Target, a helix-turn-helix domain-containing protein from Gammaproteobacteria: MIQYIKLNNTNQIQINDSGKGVYYALIWFWKGRKTKISYGELSDKSGVSDHGIRFWLRALRNIGVIDIDDESHYLSFTLKHIERDNVEFIYSNF

Starting antibody Fv: VH: EVQLVQSGAEVKKPGESLKISCKGSGYTFTNYLIGWVRQMPGKGLEWMGMINPSNSETQYSPSFQGQVTISADKSITTAYLQWSSLKASDTAMYYCARVLNVEGTYHFDPWGQGTLVTVSS VL: DIVMTQTPLSSPVTLGQPASISCRSSQSPKSWWAPMFYSWLQQRPGQPPRLLIYKASDRASGVPDRFSGSGAGTDFTLKISRVEAEDVGVYYCMQTYQFPYTFGGGTKVEIK

A model of the two together, with the target as the first chain:
């Protein structure tokens, strides 16, 4: 079943379990007040390979869920949406 | 105060049609899904389906697909559950609930007071 | 469909004593974040369900801190640290991890 992560009525992308893993790992670090992380840390927490992480970070940034400042071996990120209620996982018919 | 107020109890005969309502207030109706849940007498809870009031798109549980119709009229902040031909087995309490989204997780809050539907010959 | 199995079916408890309710999901989610899609509802006699716990362990607004939830893998637990008279009712676990959304069969908490 195809799911989408949706920021608002017009900003959405198709998302699978790997994409959800990356998103929830970023939330985990954000709630822990750790917004500068290595790709290794994100890979370990999300369960997603380095290739998948880079794909999903671009996808999430492109729809405006996060900002990313990439520094070689580290990334710094900010969750852009202030209202968490604007992020939902929907099936293709919603 | 966020509230869901449902239409009153119904006593019906098999074969009759019925449309019950769930009116939301105290929040932006189109920002949240509305779910419908059945509770048969003395039994547990069963998710029937849900609707997005902003675009009227629905998702049904397979057990209820084709058995009921879920609809909404966003202009009066009201969701509906309807049967074209009631059966005695439709006798149950029916709840609506607002579906909240917190970081991509759905949970049901608040719930309506319920509408008792009794179908007997 | 995910089958949610609750135990016990009935939990008679002395006032002021703890109660513990278990819920087991029939499917083992591969993803570590899947428990966040599980919740607990309370249904007092003659009343509609009420959200108690969402995201496995977060209390809903207005829910007393004597209620706590936990869960990992397929196993979820609701605990009431000190049962009060108003806690009488049926408790349901619920999952919104995948369609169709399903509930546990319910656990009746009652004062003995």
């Amino acid at each position: 079943m195809i799911q989408y992560i949706k920021l608002n009525n017009t900003n959405q992308i198709q998302i699978n379990d790997s994409g959800k893993g990356v998103y929830y790992a970023l939330i985990w670090f954000w709630k822990g007040r750790k917004t500068k992380i290595s790709y290794g840390e994100l890979s370990d927490k999300s369960g997603v390979s380095d290739h998948g992480i880079r794909f999903w970070l671009r996808a999430l940034r492109n729809i405006g869920v996060i900002d990313i400042d990439d520094e070689s071996h580290y990334l710094s990120f900010t969750l852009k949406h202030i209202e968490r209620d604007n992020v939902e996982f929907i099936y293709s018919n919603f | 105060e966020v509230q869901l107020v449902q239409s009153g109890a119904e006593v019906k005969k098999p074969g009759e049609s019925l449309k019950i309502s769930c009116k939301g207030s105290g929040y932006t109706f189109t920002n949240y899904l509305i779910g419908w849940v059945r509770q048969m007498p003395g039994k547990g809870l069963e998710w029937m389906g849900m609707i997005n009031p902003s675009n009227s798109e629905t998702q049904y549980s397979p057990s209820f697909q084709g058995q009921v119709t879920i609809s909404a009229d966003k202009s009066i902040t009201t969701a509906y559950l309807q049967w074209s031909s009631l059966k005695a087995s439709d006798t149950a309490m029916y709840y609506c609930a607002r579906v909240l989204n917190v970081e991509g997780t759905y949970h049901f809050d608040p719930w309506g007071q319920g509408t008792l539907v009794t179908v007997s010959s | 469909d995910i089958v949610m199995t609750q135990t016990p079916l009935s939990s008679p408890v002395t006032l002021g004593q703890p109660a513990s309710i278990s819920c087991r999901s029939s499917q083992s989610p591969k993803s570590w974040w899947a428990p966040m899609f599980y919740s607990w509802l309370q249904q007092r006699p003659g009343q509609p369900p009420r959200l108690l716990i969402y995201k496995a362990s977060d209390r809903a607004s207005g829910v007393p801190d004597r209620f706590s939830g936990s869960g990992a893998g397929t196993d979820f637990t609701l605990k009431i640290s000190r049962v009060e008279a108003e806690d009488v009712g049926v408790y349901y676990c619920m999952q919104t991890y995948q369609f169709p959304y399903t509930f546990g069969g319910g656990t009746k908490v009652e004062i003995k």

The site has a helical part, which includes D17, K20, Y24, I27, K31 and K45, and a strand running from V87 to Y91. Loop residues such as D85 and the terminal F94 also contribute. Target residues carry no prefix, while H: and L: mark the binder's heavy and light chains, each numbered sequentially. All structures and outcomes here are computed, and none has been measured. Each round is compared with the baseline, the best design up to that point.

## Round 1: H:N101

H:N101->Y leaves the binder's predicted hold on the target looser than the baseline's. This CDR-H3 asparagine hydrogen-bonds to the backbone of V87, and the tyrosine variant cannot be placed with confidence. A short amide probably reaches the strand in a way that a bulky ring cannot.

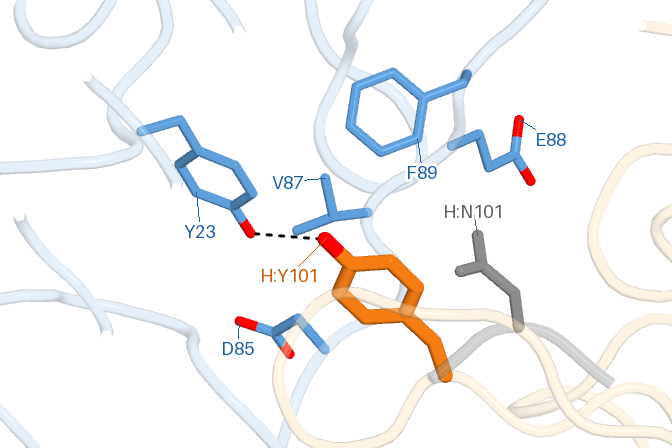
H:N101->Y near Y23, D85 and V87 to F89, with the old side chain gray, the new one orange and target residues blue. Each close-up shows one of several predicted models, with close polar atoms joined by dashes; the text follows the consensus of the predictions, so the two can differ.

## Round 2: H:N52

H:N52->V is predicted to make the binder inferior to the baseline. This CDR-H2 asparagine has no steady target contact at this stage, and the variant's pose is uncertain, so the contacts do not explain the result.

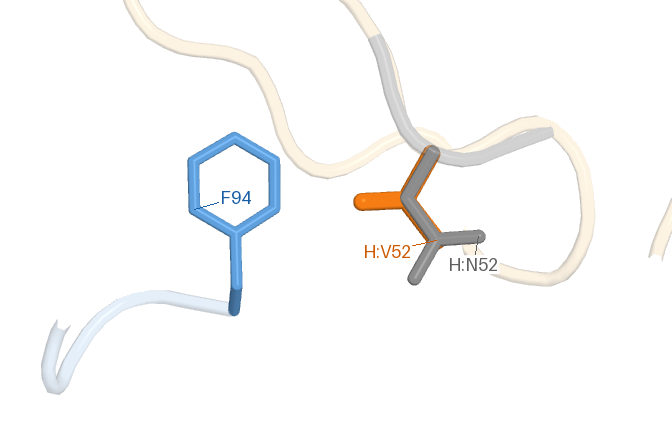
H:N52->V near F94, with the variant overlaid on the earlier pose.

## Round 3: L:F37

L:F37->L hinders modelled binding. The CDR-L1 phenylalanine rests against Y24, whereas the leucine variant has no reliable pose. Leucine is also hydrophobic, which suggests that the size or flat face of the ring matters beside the target tyrosine.

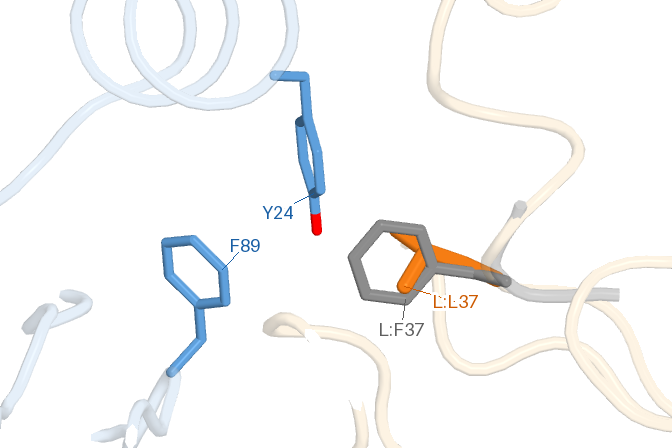
L:F37->L beside Y24 and F89.

## Round 4: H:E103

H:E103->V is computed to bind more weakly than the baseline. This CDR-H3 glutamate forms a salt bridge with K31, lies against I27 and R84, and hydrogen-bonds through its backbone to Y24. The variant's placement is uncertain, but a short, neutral valine cannot supply the salt bridge and probably loses some packing.

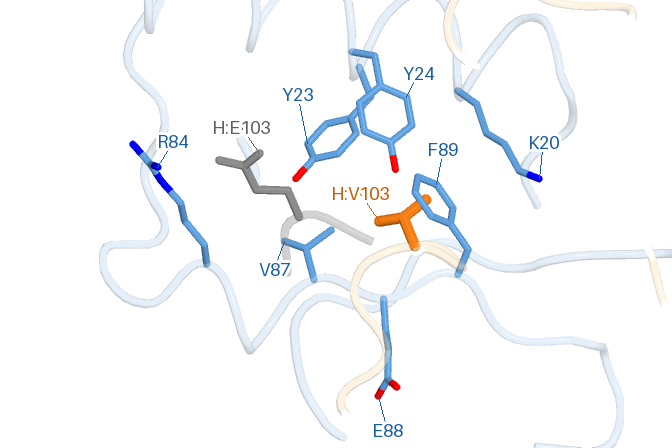
H:E103->V overlaid on the earlier pose, among residues including Y23, Y24, R84 and V87.

## Round 5: H:N101 and L:W33

If H:N101->R and L:W33->H are applied together, predicted binding goes down. They replace the amide bonded to V87 and a CDR-L1 tryptophan that covers D17, K20 and Y24. No dependable pose results, and the loss cannot be assigned to either substitution.

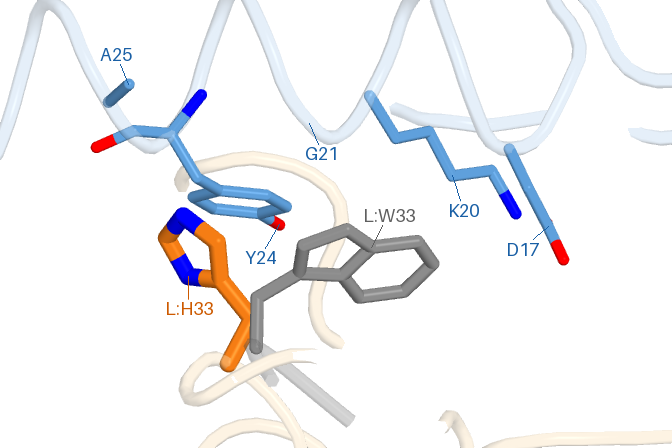
L:W33->H overlaid on the earlier pose, with D17, K20, G21, Y24 and A25.

## Round 6: H:L33

With H:L33->D, modelled binding falls. The CDR-H1 leucine makes no consistent target contact here, and the variant is not confidently placed. The contacts offer no explanation, though a charge may be poorly tolerated at this hydrophobic position.

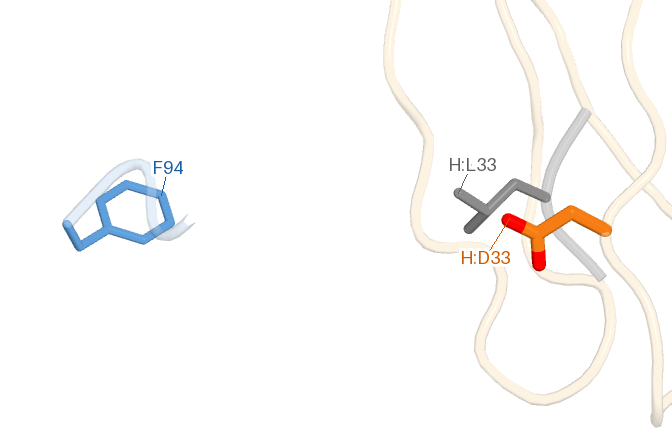
H:L33->D near F94.

## Round 7: L:W33

L:W33->L loosens the binder's predicted grip. Tryptophan spreads across D17, K20 and Y24, while the leucine variant has no settled pose. Hydrophobicity alone seems insufficient, and the breadth of the indole probably suits this helical surface. The starting design remains the baseline.

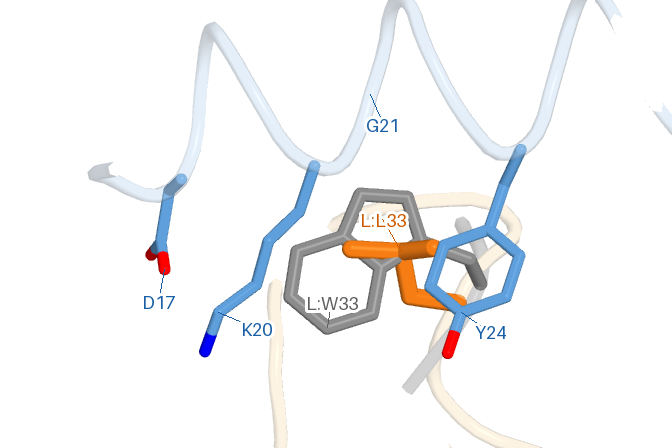
L:W33->L overlaid on the earlier pose, with D17, K20, G21 and Y24.

## Round 8: L:F99

L:F99->L is expected to make the binder superior to the baseline. In CDR-L3, phenylalanine touches M1 and Y91, and leucine keeps only the Y91 contact. Elsewhere, H:L33 now meets F94, so the smaller side chain may let the target's C-terminal end settle better against the binder. The substitution is carried forward.

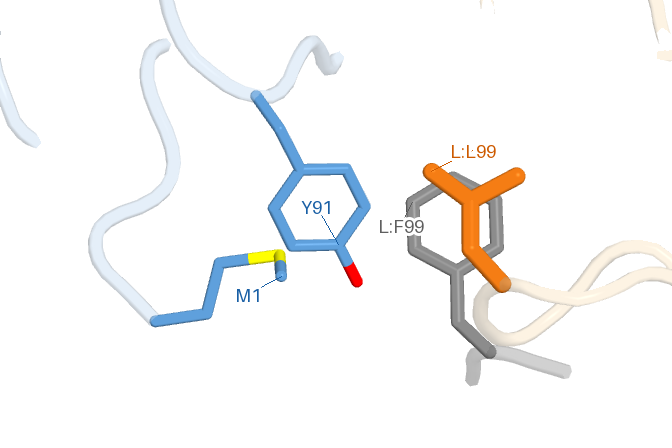
L:F99->L with M1 and Y91.

## Round 9: H:Q59

H:Q59->R is roughly neutral for predicted binding. Both side chains lie against F94 from CDR-H2, and arginine adds a hydrogen bond to the backbone of S92. The cost of ordering and desolvating a long, charged side chain may offset that bond. The baseline keeps glutamine.

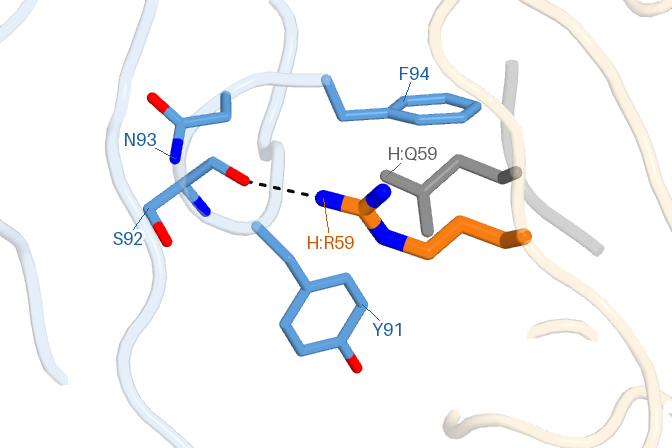
H:Q59->R alongside Y91, S92, N93 and F94.

## Round 10: H:Y106 and L:M36

Against the baseline, H:Y106->R with L:M36->L gives stronger computed binding. The CDR-H3 tyrosine rests on E88, whereas arginine only grazes E88, F89, I90 and F94. In CDR-L1, leucine preserves methionine's contact with Y24. H:G104 also gains a backbone-to-backbone hydrogen bond with V87.

Arginine may complement the charge of E88, and leucine may offer Y24 a less flexible partner, but their effects are not separated. Both enter the baseline.

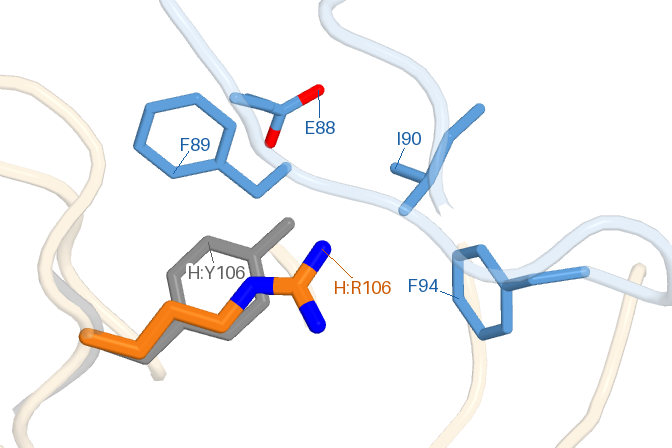
H:Y106->R with E88, F89, I90 and F94.

## Round 11: H:N101 and L:W32

When H:N101->W and L:W32->V are applied, predicted binding drops sharply. In the baseline, the asparagine bonds to the backbones of D85 and V87. The CDR-L1 tryptophan lies against Y24 and K45 and hydrogen-bonds to the K45 backbone. The variant lacks a reliable pose, perhaps because both parts of the site are disturbed at once, although each substitution's share is unknown.

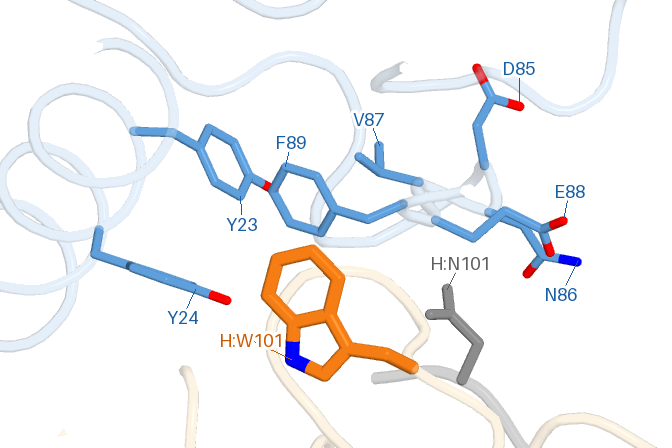
H:N101->W near Y23, Y24 and the stretch from D85 to F89.

## Round 12: H:E57

H:E57->Q tightens the modelled hold on the target. The CDR-H2 glutamate only brushes F94, while glutamine packs against it, and L:Y97 gains a hydrogen bond to D17. A neutral amide is plausibly easier to place beside a hydrophobic ring and the target's terminal carboxylate. This variant becomes the baseline.

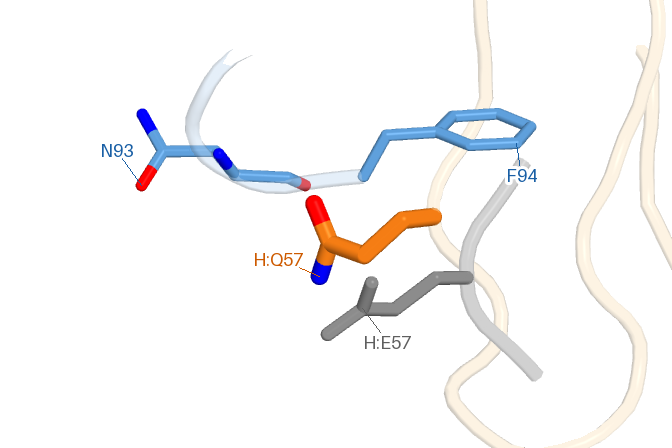
H:E57->Q beside N93 and F94.

## Round 13: L:W33

L:W33->D is predicted to make the binder far inferior to the baseline. Tryptophan here covers D17, K20, G21 and Y24, and the variant cannot be positioned reliably. Like leucine, aspartate lacks the broad ring, and its charge may also be repelled by D17.

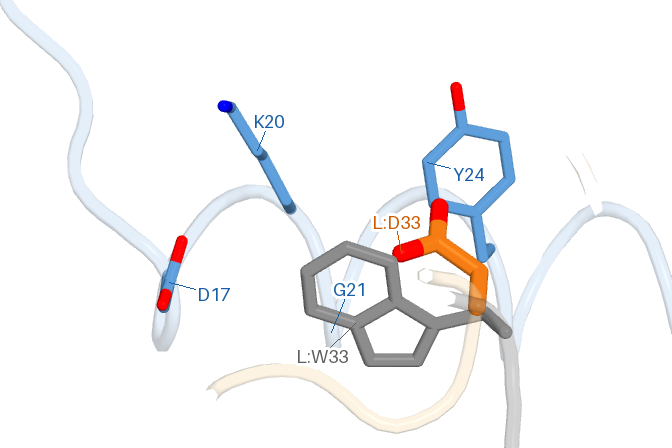
L:W33->D overlaid on the earlier pose, with D17, K20, G21 and Y24.

## Round 14: H:I51

H:I51->R has little effect on computed binding. Either residue makes only glancing contact with F94, so this CDR-H2 side chain probably contributes little to the interface. Isoleucine stays.

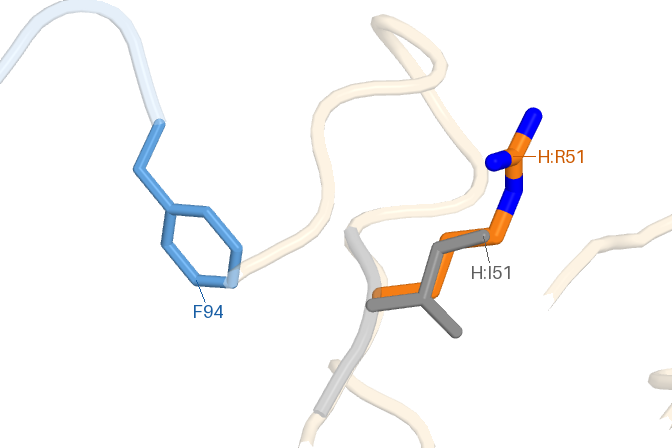
H:I51->R near F94.

## Round 15: H:V102 and H:E103

Relative to the baseline, H:V102->P with H:E103->S gives weaker predicted binding. Proline skims D85, as valine does. Serine keeps the backbone hydrogen bond to Y24 but loses the one to D85, the packing against I27 and I82, and the K31 salt bridge. A new contact between H:T105 and Y24 apparently does not compensate. This agrees with round 4, although proline may also contribute.

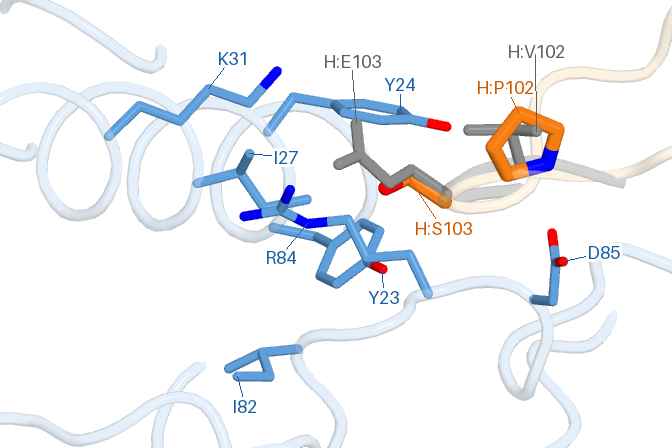
H:V102->P and H:E103->S among residues including Y24, I27, K31, I82 and D85.

## Round 16: H:G104 and L:P29

If H:G104->N and L:P29->A are introduced, binding is expected to fall steeply. Glycine's backbone bond with V87 gives way to an asparagine that leans on Y23 and bonds through its backbone to Y24. In CDR-L1, alanine loses proline's light touch on D17.

Elsewhere, H:E103 loses its bond to D85, L:W33 loses G21, and L:W32 trades W28 for A25. Both loops appear to shift, but neither substitution is tested alone, and neither is kept.

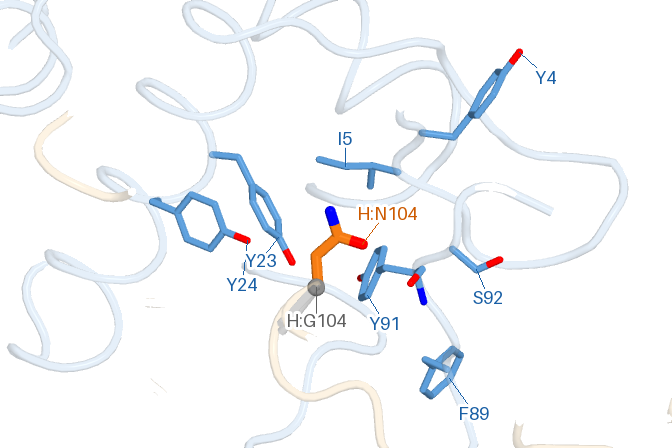
H:G104->N among residues including Y23, Y24, F89 and Y91.

## The resulting design and the target's preferences

The best design carries L:F99->L, H:Y106->R, L:M36->L and H:E57->Q. It is predicted to bind far better than the start, with a confidently modelled interface.

Its sequence: VH: EVQLVQSGAEVKKPGESLKISCKGSGYTFTNYLIGWVRQMPGKGLEWMGMINPSNSQTQYSPSFQGQVTISADKSITTAYLQWSSLKASDTAMYYCARVLNVEGTRHFDPWGQGTLVTVSS VL: DIVMTQTPLSSPVTLGQPASISCRSSQSPKSWWAPLFYSWLQQRPGQPPRLLIYKASDRASGVPDRFSGSGAGTDFTLKISRVEAEDVGVYYCMQTYQLPYTFGGGTKVEIK

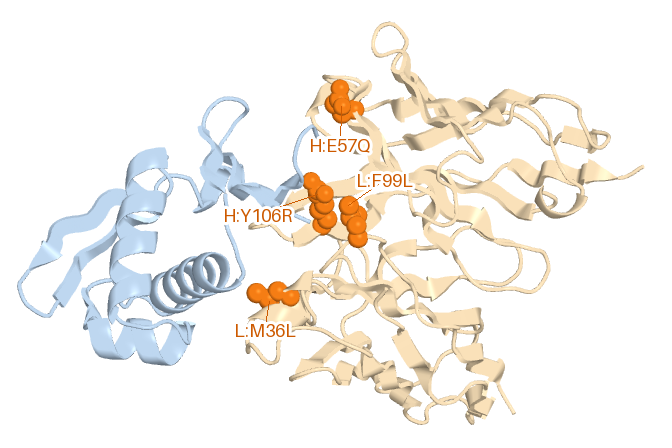
The whole complex, with the target pale blue, the binder pale orange and the side chains that differ from the start as orange spheres.

On the helical surface around Y24, the predictions favor broad aromatics: tryptophan at L:33 and phenylalanine at L:37. Tryptophan at L:32 and leucine at L:36 complete this patch, though the evidence for them comes from paired substitutions.

In CDR-H3, they favor asparagine at H:101 to bond with the V87 backbone and glutamate at H:103 to reach K31. Glycine at H:104, which pairs with the strand, and arginine at H:106, near E88, are again supported only in combination.

Toward the target's C-terminus, the preference is for leucine over phenylalanine at L:99, against Y91, and for an uncharged surround for F94, formed by H:L33, H:M50, H:N52, H:Q57 and H:Q59. Arginine at H:51 or H:59 is tolerated without clear gain.

The predictions argue against shrinking the CDR-L1 aromatics, enlarging H:N101, shortening and neutralizing H:E103, putting valine at H:52, or placing an acidic side chain at H:33 or H:57.